# Reading an antibody interface on a DM13 protein

Our target is a DM13 domain-containing protein from Cyclobacteriaceae, possibly just one domain of it. The site combines a largely hydrophobic stretch of strand, neighbouring loops and a charged bit of helix. Every structure and outcome here is a model's prediction, and none comes from the bench.

Here is the target: MKKIILLFYLTFLGLVACSDDPDPVTIDPTLPQGNFSVLRMGSFMDQNGAGSTGTASIGVDSEGTEFLEFGDSFNTALGTGTVTVFLSTSDTFNADPGNGNPDLLALGVVRDSGTNYFMLPSGSMSEKYTHVILWCGSVGIPFGYAPLN

And here is our starting antibody Fv: VH: DVQLQESGPSLVKPSQTLSLTCSVTGDFNEFTFSSWIRKFPGNRLEYMGYVQLDWLYYYNPSLKSRISITRDTSKNQYYLDLNSVTTEDTATYYCANGNLVYWGQGTLVTVSA VL: DIVLTQSPATLSVTPGNSVSLSCRASQSVGSDLHWYQQKSHESPRLLIKFASTLMSGIPSRFSGSGSGTDFTLSINSVETEDFGMYFCQQGDSSPYTFGGGTKLEIK

Computed backbone of the complex, before any changes:
């Protein structure tokens, strides 16, 4: 009886959702909305044999949200550990947690080869940053960088 | 947009620790970061530092031995601790996002015996 | 630390007239120089980012110019709502630093 009542309740909600109201469009807020307008871009320079290649672009979507985009040709070594993505004011990653890292902004981790998107936090003033850094923390070495011009 | 609001005591005794909370709402993610700034009597502004990750932070060298800035991402809160305060730490304290675009309303903290 | 020197310390102006506020850096900050307005009992409000980029929602009578060490905030035809404190801030080198401010007041 309790399972039947629960099924009836779910069926009733299903009928209401399917009647005249369109299903809401699922929006992934971690992806650009609408058009993506590139502001600056560059290409990865490989470091330490990681095979880092492809393009990086900072741009803005139709909602005014800034993203870092890795292009379709993007690749790096993914089998050695987590690759963390930073914006930086230089081509060098200074891993010095005892003194802080004032020139870095963490954006996320590489998920796969090919296209990646990283949403910039609101108010990031992306113009400050001149480079993308790929960092493998488990090995403690950089995998590459891309100047942004 | 991001909204920030400071909270904490308005009066602290010398030699104690000043502890403030910044509550963040609006467009935020796990990489949102916050700064602390203070305004002294006489309109002098001082950048105190920021935090983004537990290991990605910066403290103004003038405060390095006394300051700690931390976060709790589950509460969308950032914390300022300033140790061993003196009357010279009397100021209005602001939290802001890390590049100082969005600011909280500020909270006046008086250090007095 | 990069010192930002703002001048004049106080600027008295009749509404409708135009003014310029100066910010001078002790060393080059490139274009990483920002302008804030702070009215009584309010938090700072970002007006201009990166020397010359007007923030959304800021009236077009505000403009900024300069690079390196010498920067100017200009207000064409000052309105009564513009009175208050103005600060420059550099983001080129940590720690970020602020100028001492210019008070814009009615003449």

H: and L: mark heavy- and light-chain residues, and target residues have no prefix. Numbering is sequential along each chain, not an antibody scheme. In each round a script mutates the best design so far, the incumbent.

## CDR-H1 and the strand

We begin with H:F31->Y, where the phenylalanine lies against A106, L107 and G108. The mutation is expected to help, and this design becomes the incumbent. Tyrosine covers the same residues, so the contacts don't explain the gain.

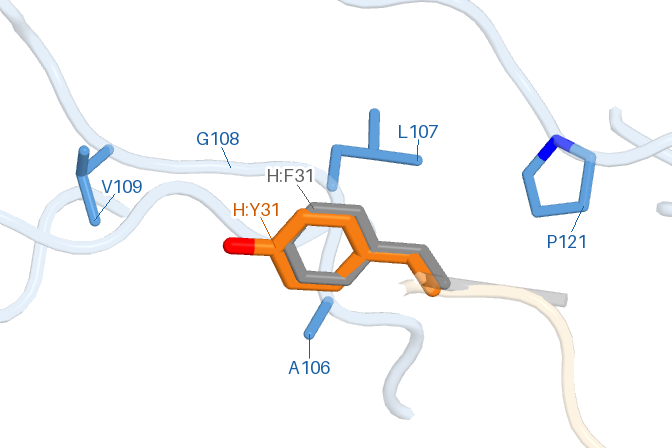
H:F31->Y beside A106, L107 and G108, with the old side chain gray, the new one orange and target residues blue. Each close-up shows one of several predicted models, with close polar atoms joined by dashes; the description keeps to bonds found in a majority of the models.

## Around the charged helix

Next comes L:D32->E + L:K49->Y. The aspartate forms a salt bridge with K128, and the lysine forms one with E127. Computed binding goes down sharply. L:Y49 touches M125 and hydrogen-bonds to E127, but both bridges are gone, and L:E32 sits near the like-charged D103. Broken charge pairing is the likely cost, though we can't divide it between the mutations.

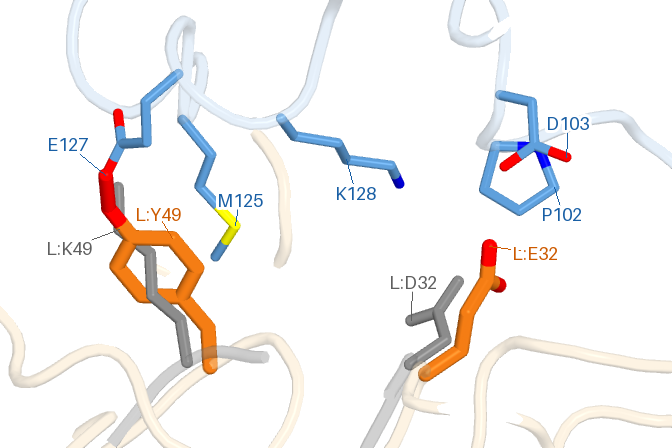
L:D32->E + L:K49->Y near D103, E127 and K128, with the old binder laid onto the new pose.

Now take H:D27->A + L:K49->G. The aspartate only grazes S122, while the lysine pairs with E127. This design ranks far lower, and the model cannot place it with confidence. Glycine has no side chain to offer E127, which may matter, but the alanine could contribute too.

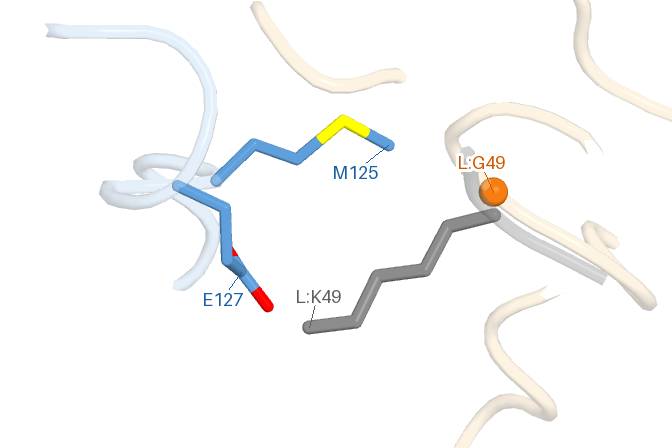
L:K49->G near M125 and E127, with the variant laid onto the earlier design's pose.

Next door, L:F50->E changes a ring that rests on M125, E127 and K128. The result is a large predicted loss. Glutamate hydrogen-bonds to the backbone of S126 and E127, but it loses the packing against K128 and brings negative charge close to E127. Those backbone bonds seem a poor trade for the ring.

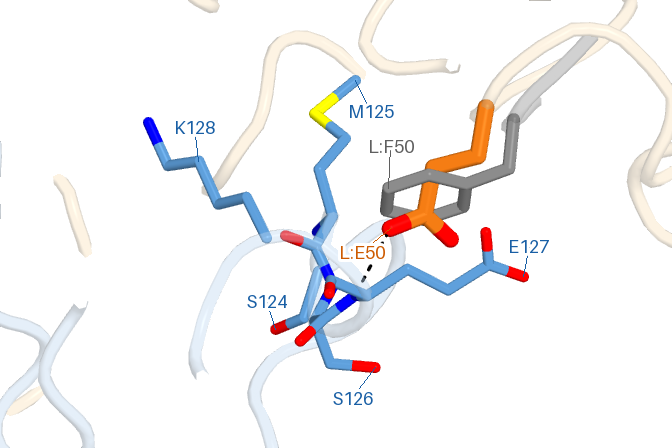
L:F50->E among M125, S126, E127 and K128, with the old binder laid onto the new pose.

## Side chains near F86, M125 and the loops

With H:L56->V, we shorten a leucine that brushes F86, N101, L104 and A106. The variant is a poorer predicted binder. Valine no longer reaches A106, and across the interface L:H34 loses touch with M125. Reach may matter, though such light contacts make a thin explanation.

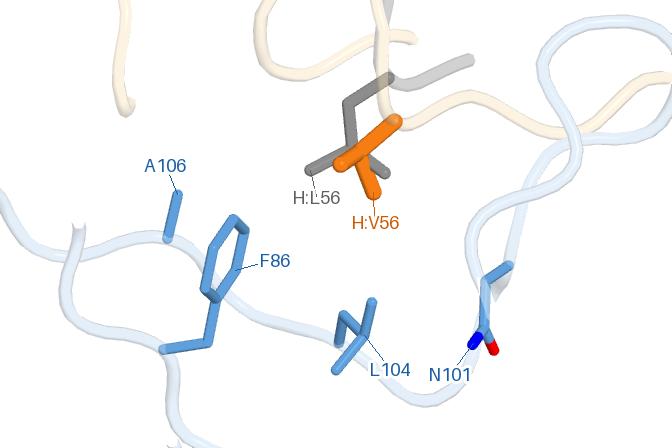
H:L56->V near F86, N101, L104 and A106.

What about L:H34->V, where the histidine leans on M125? It is expected to hurt badly, and no reliable pose emerges. Perhaps a short, branched side chain cannot fill the ring's place beside the methionine.

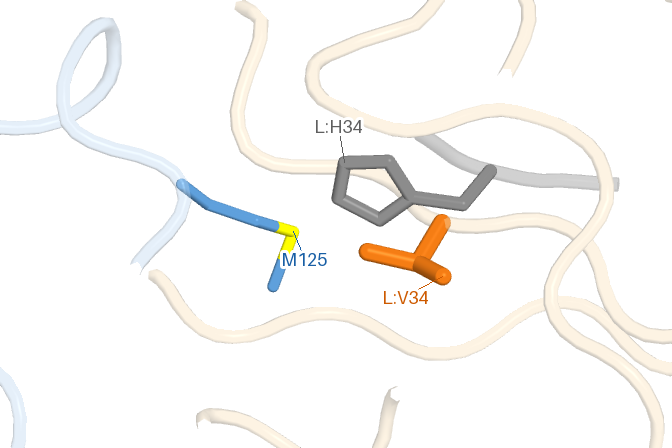
L:H34->V beside M125.

H:Y58->F removes the hydroxyl from a tyrosine that skims the target's N99 and G100. The ranking is essentially unchanged, so the incumbent stays. Phenylalanine makes no consistent contact, which suggests that the hydroxyl contributes little.

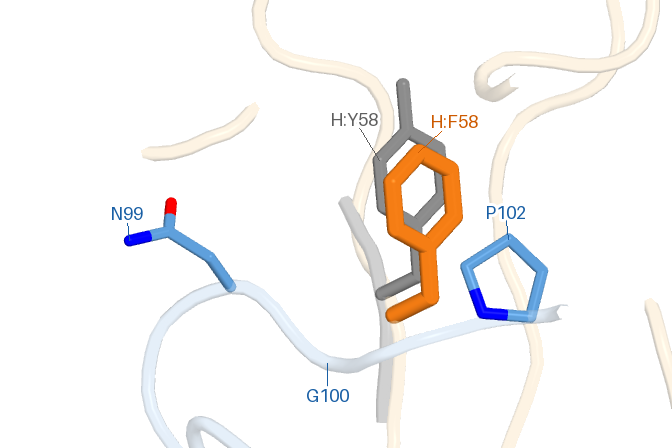
H:Y58->F near target residues N99, G100 and P102.

## The ring over the helix

We return to the phenylalanine on M125, E127 and K128 with L:F50->R. Computed binding drops steeply. Arginine does form a salt bridge with E127, but the pose shifts, and the heavy chain loses hydrogen bonds to the backbone of N101 and S124. Notice that both charges fare badly here. The position probably needs a flat, neutral face.

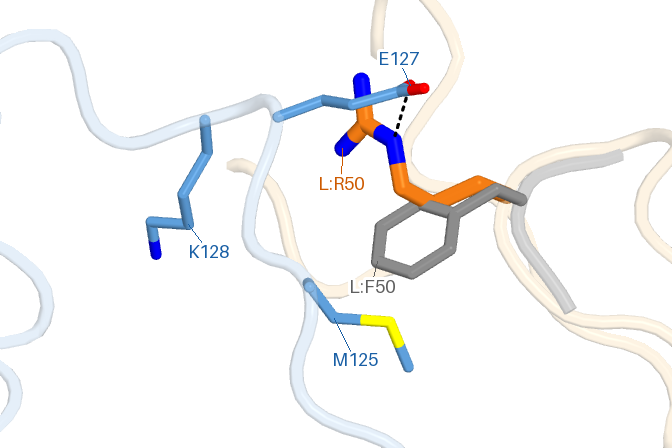
L:F50->R beside M125, E127 and K128, with the old binder laid onto the new pose.

## The heavy-chain loops and their partners

In H:W55->I + L:K49->F, the tryptophan starts against F86 and P97, and the lysine against E127. The pair ranks far below the incumbent, with no dependable pose. Losing either the broad ring or the charge could be responsible. Every variant lacking L:K49 has fallen a long way, but each carries a second mutation.

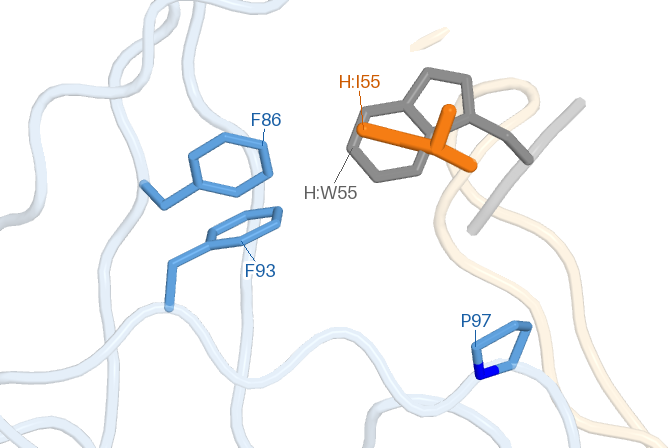
H:W55->I near F86, F93 and P97.

Now consider H:T32->V + H:N99->T. The threonine hardly reaches P121, while the asparagine touches S124 and M125 and hydrogen-bonds to the S124 backbone. We get a much poorer predicted binder. H:V32 settles against P121, and H:T99 keeps the packing while moving its hydrogen bond to the G123 backbone. These modest changes don't account for so large a drop.

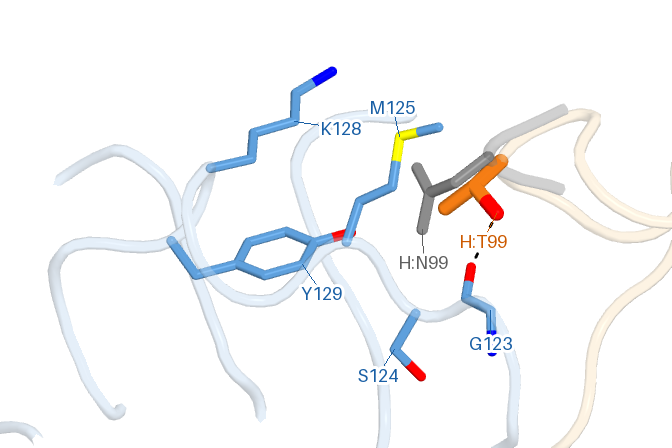
H:N99->T beside G123, S124 and M125.

H:Q52->L replaces a glutamine that touches A106 and hydrogen-bonds to its backbone. The predicted loss is large, and the model finds no convincing pose. Leucine is similar in size but cannot make that bond. Even a greasy strand has polar backbone groups, and this one seems to need a partner.

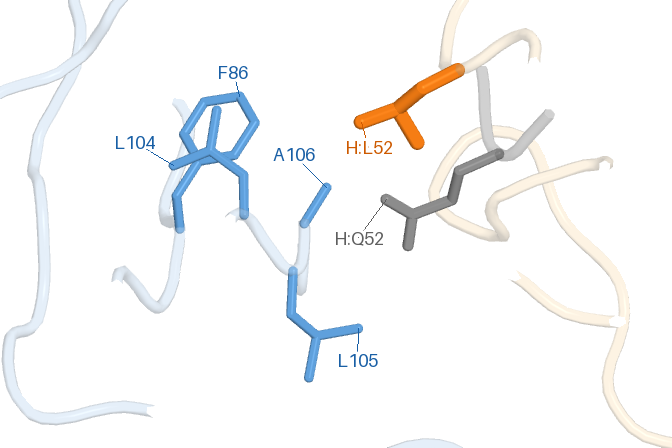
H:Q52->L near L104, L105 and A106.

## CDR-L3 and K128

At L:G91->E, the glycine's backbone hydrogen-bonds to K128. This mutation is expected to hurt. Glutamate scarcely contacts the lysine, and both the backbone bond and the L:D32 salt bridge disappear. The added side chain probably disturbs an arrangement that already satisfies K128.

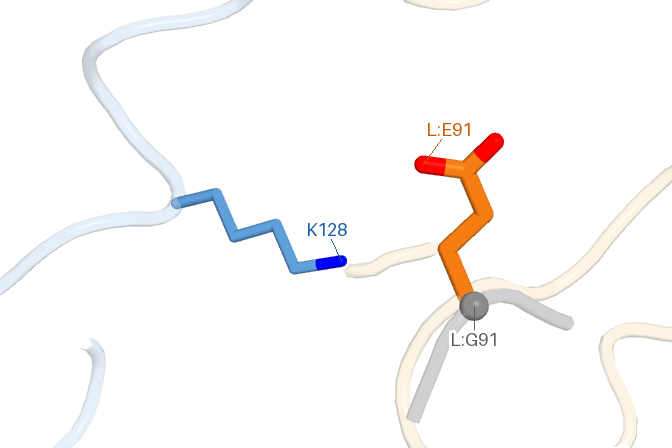
L:G91->E beside K128.

## The strand and the loops on either side

H:Y31->L revisits the tyrosine lying across A106, L107 and G108. The design ranks lower. Leucine holds on to L107 alone. Since phenylalanine and tyrosine both span the whole stretch, a flat ring appears to suit it better.

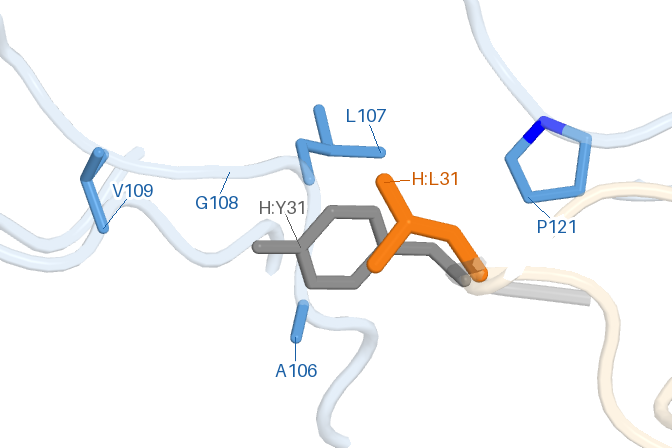
H:Y31->L near A106, L107 and G108.

Then we have H:N99->F + L:S94->Y. The asparagine contacts S124 and M125, with its bond to the S124 backbone, and the serine touches P102. Computed binding goes up, and both mutations enter the incumbent. H:F99 gives up the hydrogen bond but nestles among L105, G123, S124, M125 and Y129, while L:Y94 stays on P102. Filling that largely hydrophobic space is a plausible reason, although neither mutation is tested alone.

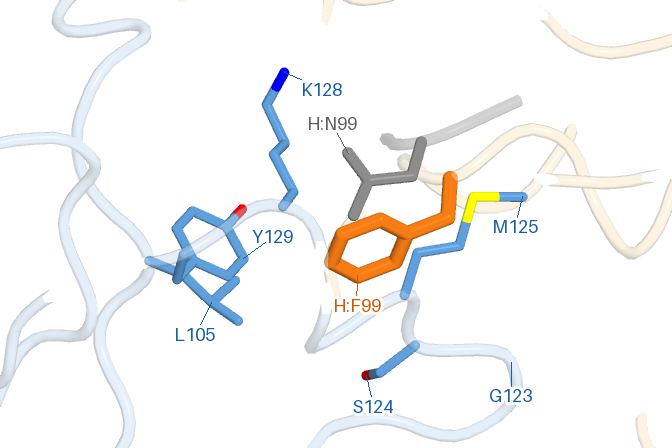
H:N99->F among L105, G123, S124, M125 and Y129.

H:L56->F enlarges the leucine, which now lightly touches F86, L104 and A106. The outcome is a predicted loss. The ring presses against P97 and L104, but H:L53 comes away from A106. With valine also ranking lower, leucine may simply be the best fit of the three.

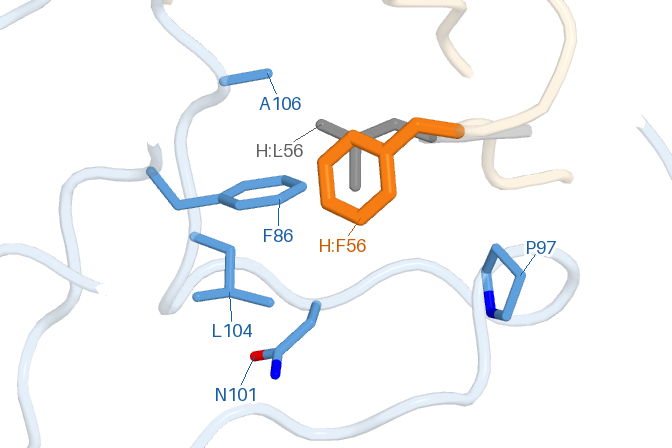
H:L56->F near F86, P97, L104 and A106.

## What this target wants

The best design carries H:F31->Y + H:N99->F + L:S94->Y. It ranks higher than the start, and its interface is predicted with confidence.

Here is its sequence: VH: DVQLQESGPSLVKPSQTLSLTCSVTGDFNEYTFSSWIRKFPGNRLEYMGYVQLDWLYYYNPSLKSRISITRDTSKNQYYLDLNSVTTEDTATYYCANGFLVYWGQGTLVTVSA VL: DIVLTQSPATLSVTPGNSVSLSCRASQSVGSDLHWYQQKSHESPRLLIKFASTLMSGIPSRFSGSGSGTDFTLSINSVETEDFGMYFCQQGDSYPYTFGGGTKLEIK

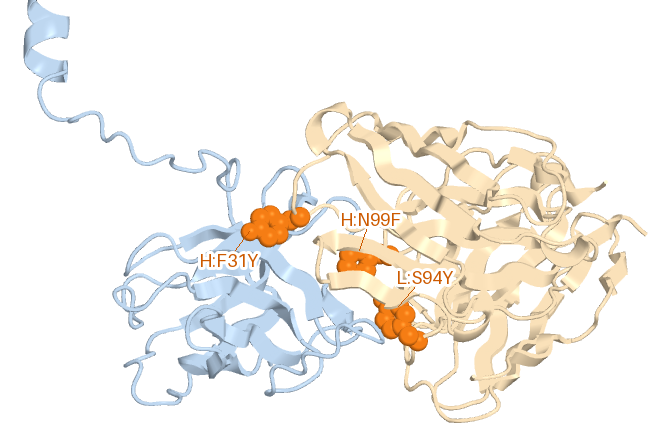
The whole final complex, with the target pale blue, the binder pale orange and side chains that differ from the start as orange spheres.

So what do the predictions favor? Along the strand, they favor tyrosine at H:31 over A106 to G108, with H:Q52 hydrogen-bonding to the A106 backbone. Around M125, they favor rings at L:34 and L:50. They also favor H:F99 reaching L105 and Y129 together with L:Y94 on P102, on evidence from the pair only.

At the helix, the favored designs keep L:D32 with K128 and L:K49 with E127, and near F86 they keep H:W55, though none of these is mutated alone. Glycine suits L:91, leucine suits H:56, and H:58 tolerates losing its hydroxyl.

The predictions argue against putting charge at L:50, adding an acid at L:91, and trading the ring at H:31 or L:34, or the amide at H:52, for an aliphatic side chain. Above all, they discourage winning one new contact at the expense of those already in place.